# Side-chain swaps in a nanobody against a Bacillota phage protein

The target is a phage protein from Bacillota, possibly a single domain of it: MMNINDFILSFAKAIKADSFFENIKIIKPYPNVSFAGEIKHTIVTIGLGEVDVLPEQLGDTSKYASIKINADIYVPKDKPDFANEVLVNICRVSQKFNFIGIKAEPISYSKYVKGYVLKCVLNINANVDFGGESGE

The starting binder is a nanobody (VHH): QVQLVESGGGLVQAGGSLRLSCAASGITFNDYEMGWYRQAPGKERELVAGIILDVDLPYYADSVKGRFTISRDNAKNTVYLQMNSLKPEDTAVYYCAAGKDLADGDAYWGQGTQVTVSS

A model of the two together, with the target as the first chain:
């Protein structure tokens, strides 16, 4: 049984603890919030993406779900290829977890941060406890 | 011990401006992420703007982007929120927050300063 928030925190902590990420800032993204300033240091955001919940029998408090974790890589404009190295190391650390797939989009330039972004999605399937009391 | 002291709130007409200040003590300033949250009556506290001090990267809620500007003065351990083109929906108590690692969900909070925007 998985708590989604605890899982995301565990994954983010595992990334932070890895020596490759010593000089890389790991950030929780906020809904409806965007960066507005030049990226001068490599940053990774780790947060919840899409959740697809399958129907279950009446009375179940848990649900089987496909959960996507967004790991977005931001690198300075003079280091676009470093995004690939960061992706490889995210994949390496993710081996400690039961992800069933990792998909990365092509590197793209963002005028808002004057830097390059590589969006990465990690997928895991699990039975999820939506907090019984909140259910949301 | 950590203290965050907000100032600069008040009553202003729609279209007006205010500048909030948050003076921090008891922390190594650049070790923190600092932000401004607001809470209107009957609503949940929401993030307004923040700055990741060690990488000098500001971020904004979509609702204030282009109107509000966060900045800092390292010599004074102070973060500012310049609020322009204020609207009645910006009326709230504004809280300064500081956290070393926002992924853990922990933050220090100020006592808040009231901002009221009259139409």
């Amino acid at each position: 049984m998985m708590n989604i928030n605890d899982f995301i925190l565990s994954f983010a902590k595992a990334i932070k603890a890895d020596s490759f990420f010593e000089n890389i800032k790991i950030i929780k993204p906020y809904p409806n919030v965007s960066f507005a300033g030049e990226i001068k240091h490599t940053i990774v955001t780790i947060g919840l993406g899409e959740v697809d919940v399958l129907p279950e029998q009446l009375g179940d408090t848990s649900k089987y779900a496909s959960i996507k974790i967004n790991a977005d890589i931001y690198v300075p404009k003079d280091k676009p290829d470093f995004a690939n190295e960061v992706l490889v190391n995210i994949c390496r650390v993710s081996q400690k977890f039961n992800f069933i797939g990792i998909k990365a989009e092509p590197i793209s330039y963002s005028k808002y941060v004057k830097g390059y972004v590589l969006k990465c999605v990690l997928n895991i399937n699990a039975n999820v406890d939506f907090g019984g009391e909140s259910g949301e | 011990q950590v203290q965050l002291v907000e100032s600069g709130g008040g009553l202003v007409q729609a279209g007006g401006s205010l500048r909030l200040s948050c003076a921090a003590s008891g922390i190594t300033f650049n070790d923190y992420e600092m932000g401004w949250y607001r809470q209107a009556p009957g609503k949940e506290r929401e993030l307004v703007a923040g700055i990741i001090l060690d990488v000098d990267l500001p971020y904004y809620a979509d609702s204030v982007k282009g109107r509000f500007t966060i900045s800092r003065d390292n010599a004074k351990n102070t973060v500012y929120l310049q609020m322009n083109s204020l609207k009645p929906e910006d009326t709230a108590v504004y809280y300064c927050a500081a956290g070393k690692d926002l992924a853990d969900g922990d933050a220090y909070w100020g006592q808040g300063t009231q901002v009221t925007v009259s139409s």

The site comprises target strand residues Lys25 to Ile27 and Ile43, together with the intervening loop region from Lys28 to His41. The starting binder meets it mainly through CDR2 and the adjoining framework. Binder Pro58, Tyr60 and Asp62 make main-chain hydrogen bonds with target Ala36, Ser34 and Asn32, respectively. Binder Leu47 rests on target Tyr30, and binder Ile52 lies against target Lys25 and Ile27.

Numbering is sequential along each chain and follows no antibody scheme. Every structure and binding outcome described here is computed rather than measured.

## CDR2 against the target loop

The first swap, Leu57Arg, replaces a binder leucine that lies against target Phe35, Gly37 and Ile39. Leu57Arg is expected to weaken binding greatly relative to the starting design. The mutant cannot be placed reliably on the target, so no new contacts can be assigned. A long, charged side chain is probably hard to accommodate among these nonpolar residues. The starting design remains the running best.

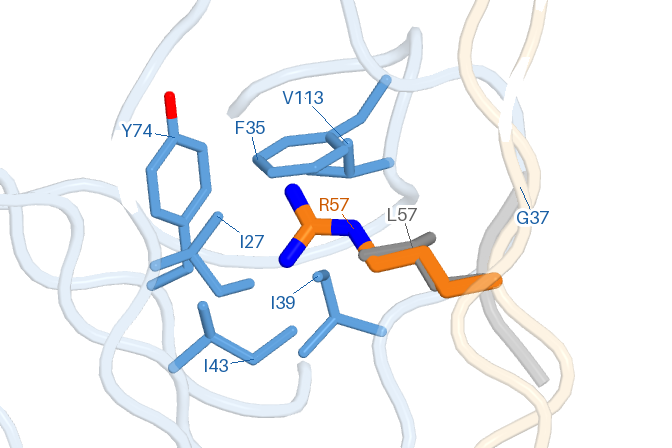
Leu57Arg is overlaid on the earlier design's pose, with the old side chain in gray, the new one in orange and target residues, including Phe35, Gly37 and Ile39, in blue. Here and below, any dashes link polar atoms that lie close in one sampled model; some don't hold up in repeat predictions, and the text doesn't count them.

Leu57Gln exchanges the same leucine, beside target Phe35, Gly37 and Ile39, for a neutral amide. In the prediction, the Leu57Gln mutant looks like an improvement, and it becomes the running best. Gln57 contacts target Phe35 and Ile43 and hydrogen-bonds to the backbone of target Ala36 and Gly37. Elsewhere, binder Lys65 gains a hydrogen bond to the target Phe35 backbone, while binder Tyr59 loses contact with target Tyr30. Glutamine likely suits this spot because it satisfies polar main-chain groups while filling about as much space as leucine.

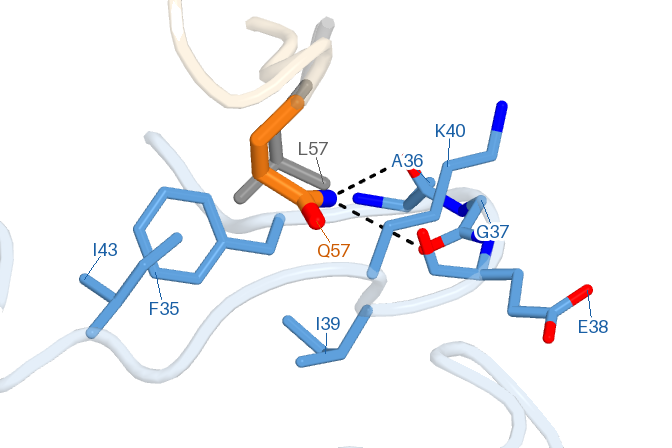
Leu57Gln is shown with target Phe35, Ala36, Gly37 and Ile43.

Tyr59Leu removes a binder ring that sits on target Val33 and Phe35. Assuming the binder acquires Tyr59Leu, the complex is predicted to be about as stable as before. Leu59 keeps the same partners. Binder Val55 gains contact with target Ile43 and binder Asp62 hydrogen-bonds to target Ser34, but the salt bridge from binder Asp54 to target Lys25 disappears. This hydrophobic patch apparently does not require an aromatic partner. The swap is not carried forward.

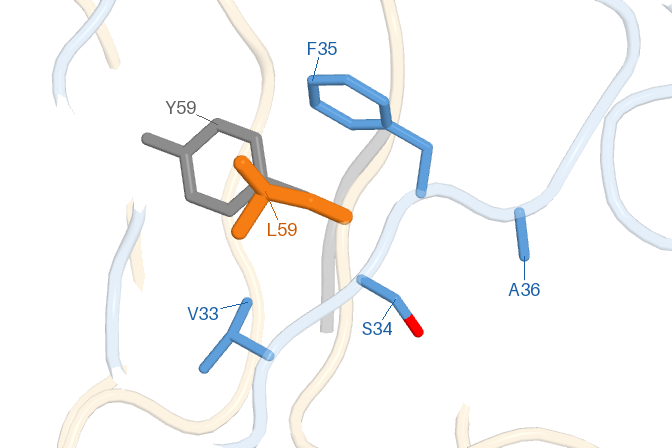
Tyr59Leu is shown beside target Val33, Ser34 and Phe35.

## CDR2 and CDR3 near the target's lysines

Val55Ser puts a small hydroxyl side chain in place of a binder valine that touches target Lys25 and His41. Introducing Val55Ser is predicted to lower binding sharply. No dependable bound arrangement emerges. The valine may serve to cover the histidine ring and the aliphatic stem of the lysine, which a small polar residue would do poorly.

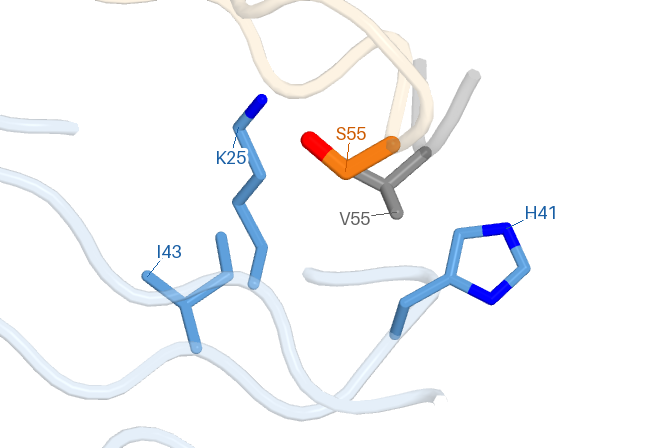
Val55Ser is shown with target Lys25, His41 and Ile43.

Val55Ala trims the same valine, between target Lys25 and His41, to a methyl group. Following Val55Ala, the modelled complex shows impaired binding. Ala55 still touches target His41 and hydrogen-bonds to it through the binder backbone, but no longer reaches target Lys25. The loss is milder than with serine, suggesting that both size and nonpolar character matter. The running best keeps valine.

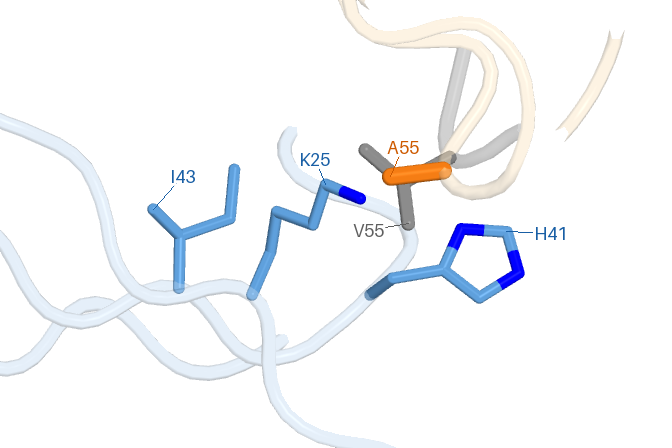
Val55Ala is shown with target Lys25, His41 and Ile43.

In CDR3, Asp104Glu lengthens a binder residue that forms a salt bridge with target Lys28. Asp104Glu is expected to leave binding essentially as is. Glu104 makes the same bridge, presumably because the flexible lysine can meet a carboxylate at either distance. Aspartate is retained.

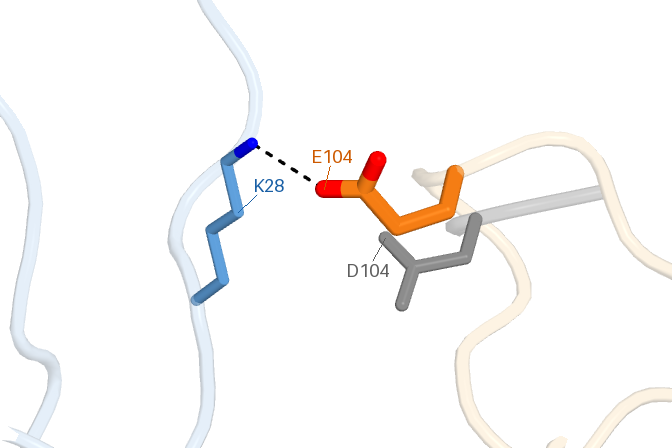
Asp104Glu is shown next to target Lys28.

## The CDR2 face from target strand to loop

Gln57Gly deletes the binder side chain that contacts target Phe35 and Ile43 and bonds to the backbone of target Ala36 and Gly37. As modelled, the Gln57Gly mutant looks like a large step backward. Its position on the target is uncertain. Glycine offers neither side-chain packing nor an amide, and its conformational freedom may also loosen CDR2.

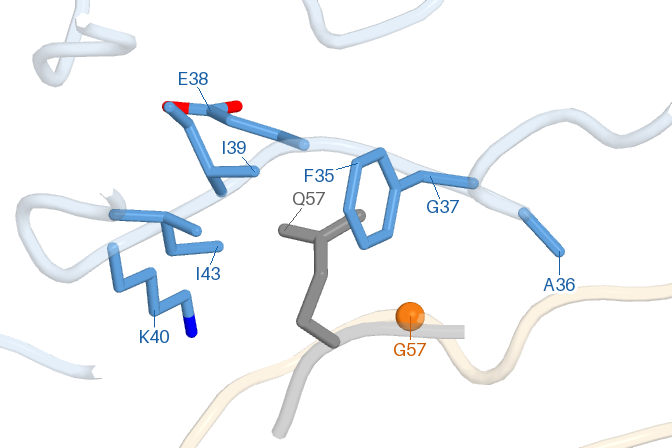
Gln57Gly is shown with target Phe35, Ala36, Gly37 and Ile43.

Val55Phe enlarges the binder residue lying against target Lys25 and His41. With Val55Phe in the binder, the complex is computed to be roughly as stable as that of the running best. The ring keeps those contacts and extends to target Ile43, while binder Gln57 loses its hydrogen bond to the target Gly37 backbone. These changes may offset one another. Taken with serine and alanine, the result suggests that a nonpolar residue of at least valine's size is enough. Valine stays.

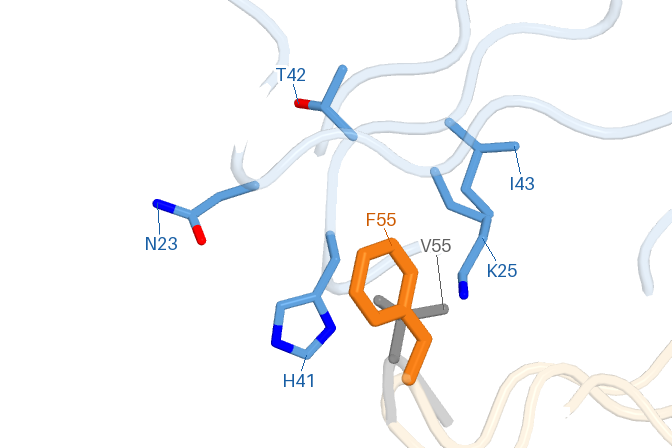
Val55Phe is shown among target Lys25, His41 and Ile43.

Asp54Tyr replaces the binder carboxylate paired with target Lys25 by a neutral aromatic group. Introducing Asp54Tyr is predicted to lower binding severely, and the mutant has no well-defined placement. Loss of the charge pair may contribute, but that bridge also disappears in the Tyr59Leu mutant at no evident cost. The bulk of tyrosine, or a change in the shape of the CDR2 turn, may therefore matter as well.

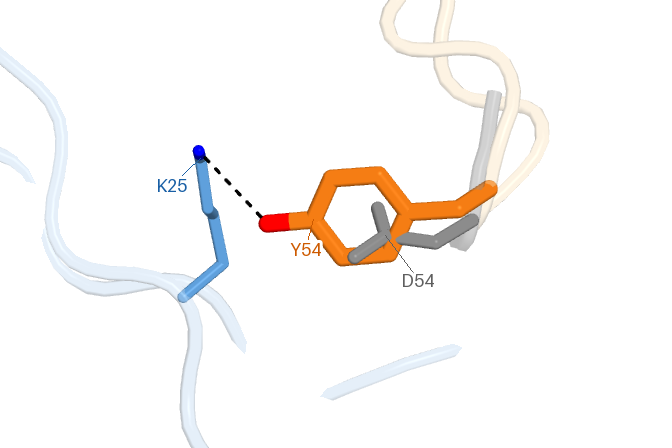
Asp54Tyr is shown next to target Lys25.

Tyr59Val substitutes a short, branched residue for the binder tyrosine on target Val33 and Phe35. Following Tyr59Val, the complex shows weaker predicted binding. Val59 still touches the same residues, binder Val55 gains target Ile43, and binder Asp62 hydrogen-bonds to target Ser34, so the contacts alone do not explain the decline. Since leucine is tolerated, valine may simply be too short to cover the patch as fully.

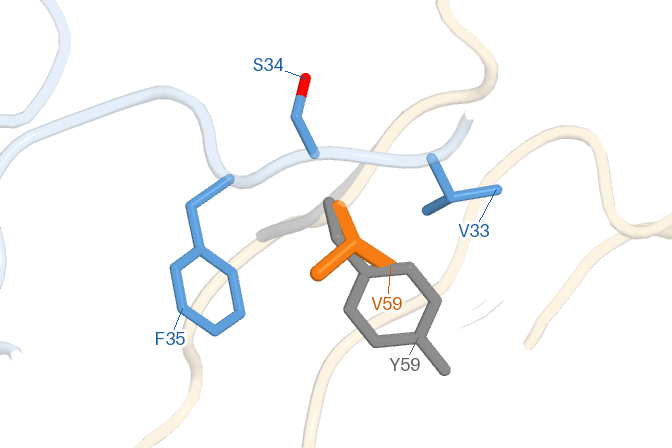
Tyr59Val is shown beside target Val33, Ser34 and Phe35.

Gln57Phe places an aromatic ring where the binder glutamine meets target Phe35, Ile43 and the loop backbone. Gln57Phe is expected to weaken binding greatly. No trustworthy model of the complex results. The ring cannot make the amide's hydrogen bonds, but neither can the original leucine, so its size and rigidity are the likelier cause of so large a drop. The running best still carries Leu57Gln alone.

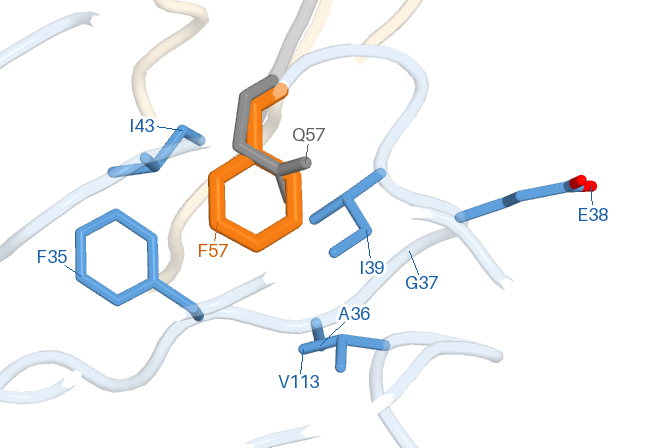
Gln57Phe is shown with target Phe35, Gly37, Ile39 and Ile43.

## CDR1 at the start of the target loop

Glu33Arg reverses the charge of a binder CDR1 residue that only grazes target Ile27. The Glu33Arg mutant looks like an improvement in predicted binding and becomes the running best, Glu33Arg/Leu57Gln. Arg33 hydrogen-bonds to the backbone of target Lys28 and lies against target Tyr30. CDR3 also engages further: binder Asp101 forms a salt bridge with target Lys25, and binder Leu102 reaches target Ala12 and Ile26. Unlike glutamate, arginine can donate a hydrogen bond to a backbone carbonyl, and this anchor may help seat the neighboring CDR3.

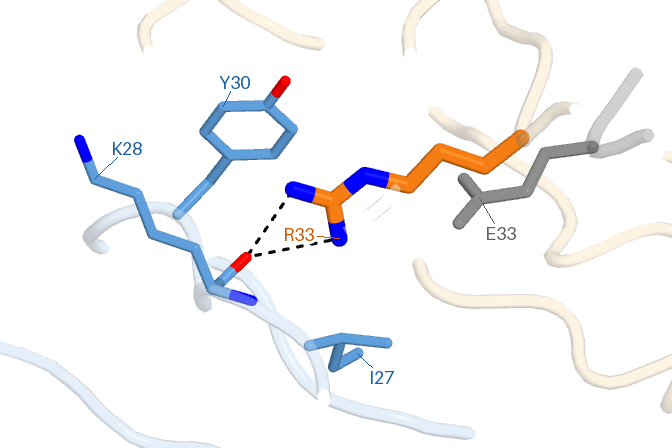
Glu33Arg is shown with target Ile27, Lys28 and Tyr30.

Arg33Ala truncates that binder arginine, which contacts target Tyr30 and the Lys28 backbone. Assuming the binder acquires Arg33Ala, the complex is predicted to be less stable. Ala33 makes no persistent contact with the target, although binder Asp54 gains packing against target Lys25. The advantage of arginine thus seems to come from its own interactions and not merely from removal of the glutamate. Arginine is kept.

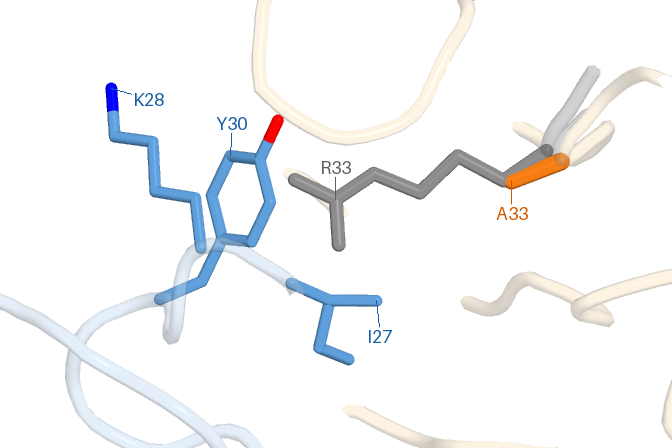
Arg33Ala is shown with target Ile27, Lys28 and Tyr30.

## CDR3 beside the target helix and strand

Leu102Pro alters the binder residue nestled against target Ala12 in the helix and Ile26 and Ile27 in the strand. Introducing Leu102Pro is expected to lower binding. Pro102 retains only target Ile27. Binder Arg33 also loses its packing with target Tyr30, and binder Asp101 its salt bridge with target Lys25. Proline probably lacks the reach to span helix and strand, and its constrained backbone may displace nearby residues. Leucine stays.

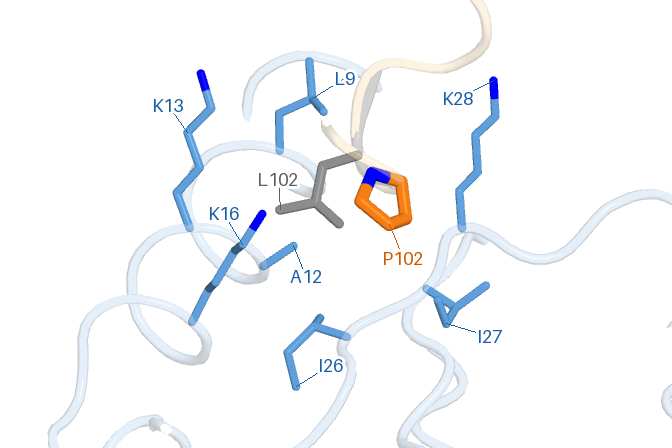
Leu102Pro is shown among target Ala12, Lys13, Ile26 and Ile27.

Ala103Glu adds a negative charge at a binder position with no consistent target contact. Following Ala103Glu, the modelled complex shows greatly improved binding, and the swap joins the running best. Glu103 itself only brushes target Lys28. Binder Asp56 gains a salt bridge with target Lys40 and binder Asp54 settles against target Lys25, while binder Asp62 loses its main-chain bond with target Asn32. The direct contact does not account for so large an effect. Longer-range attraction to this lysine-rich surface, or a small shift of the whole binder, may contribute.

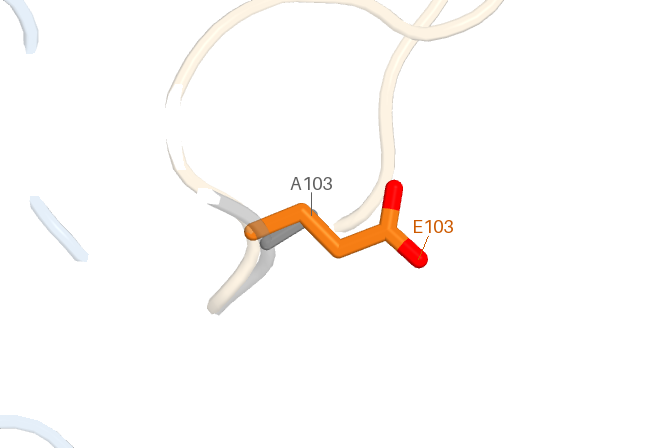
Ala103Glu is shown alone, with no target residue close enough to be drawn.

## CDR2 at the target loop backbone

Gln57Tyr introduces a phenol ring where the binder glutamine touches target Phe35, Ile39 and Ile43 and bonds to the backbone of target Ala36 and Gly37. Gln57Tyr is expected to weaken binding greatly and is not carried forward. Tyr57 keeps the nonpolar partners and both touches and hydrogen-bonds to target Gly37, but the bond to target Ala36 is gone. Binder Asp31 gains a salt bridge with target Lys16, while binder Asp56 loses its bridge with target Lys40. As with phenylalanine, the ring is probably too bulky to sit comfortably against the loop.

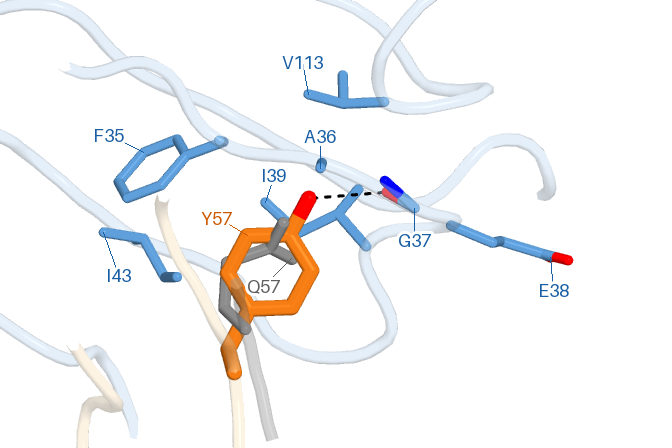
Gln57Tyr is shown with target Phe35, Ala36, Gly37, Ile39 and Ile43.

## The whole interface

The best design overall is Glu33Arg/Leu57Gln/Ala103Glu. It is predicted to bind far better than the starting design, and its interface is modelled with confidence.

Its sequence is: QVQLVESGGGLVQAGGSLRLSCAASGITFNDYRMGWYRQAPGKERELVAGIILDVDQPYYADSVKGRFTISRDNAKNTVYLQMNSLKPEDTAVYYCAAGKDLEDGDAYWGQGTQVTVSS

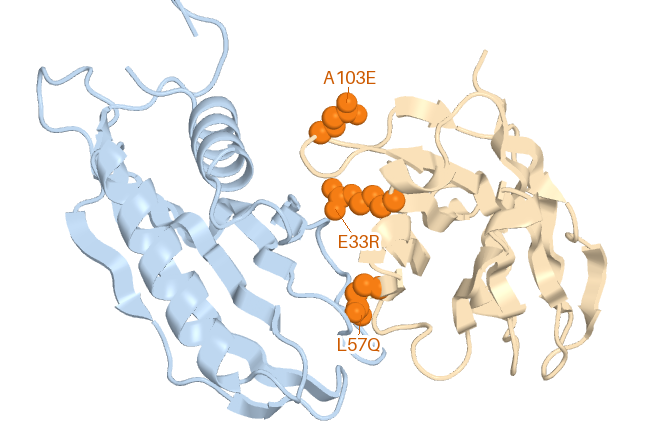
The final complex is shown with the target in pale blue, the binder in pale orange and the side chains that differ from the start as orange spheres.

The predictions favor a binder that hydrogen-bonds to the backbone of the target loop while covering the nonpolar residues beside it. Binder Gln57 and Arg33 each do both, supported by main-chain pairing from Pro58 and Tyr60. For packing, the preferred binder residues are valine or phenylalanine at 55, tyrosine or leucine at 59, and leucine at 102. Acidic binder residues complement the target's lysines: Asp54 and Asp101 pair with Lys25, Asp56 with Lys40, and either acid at 104 with Lys28. Glutamate is also favored at binder position 103, despite little direct contact.

The predictions disfavor arginine, glycine and the aromatic residues tried at binder position 57, small residues at 55, tyrosine at 54, valine at 59, glutamate or alanine at 33, and proline at 102.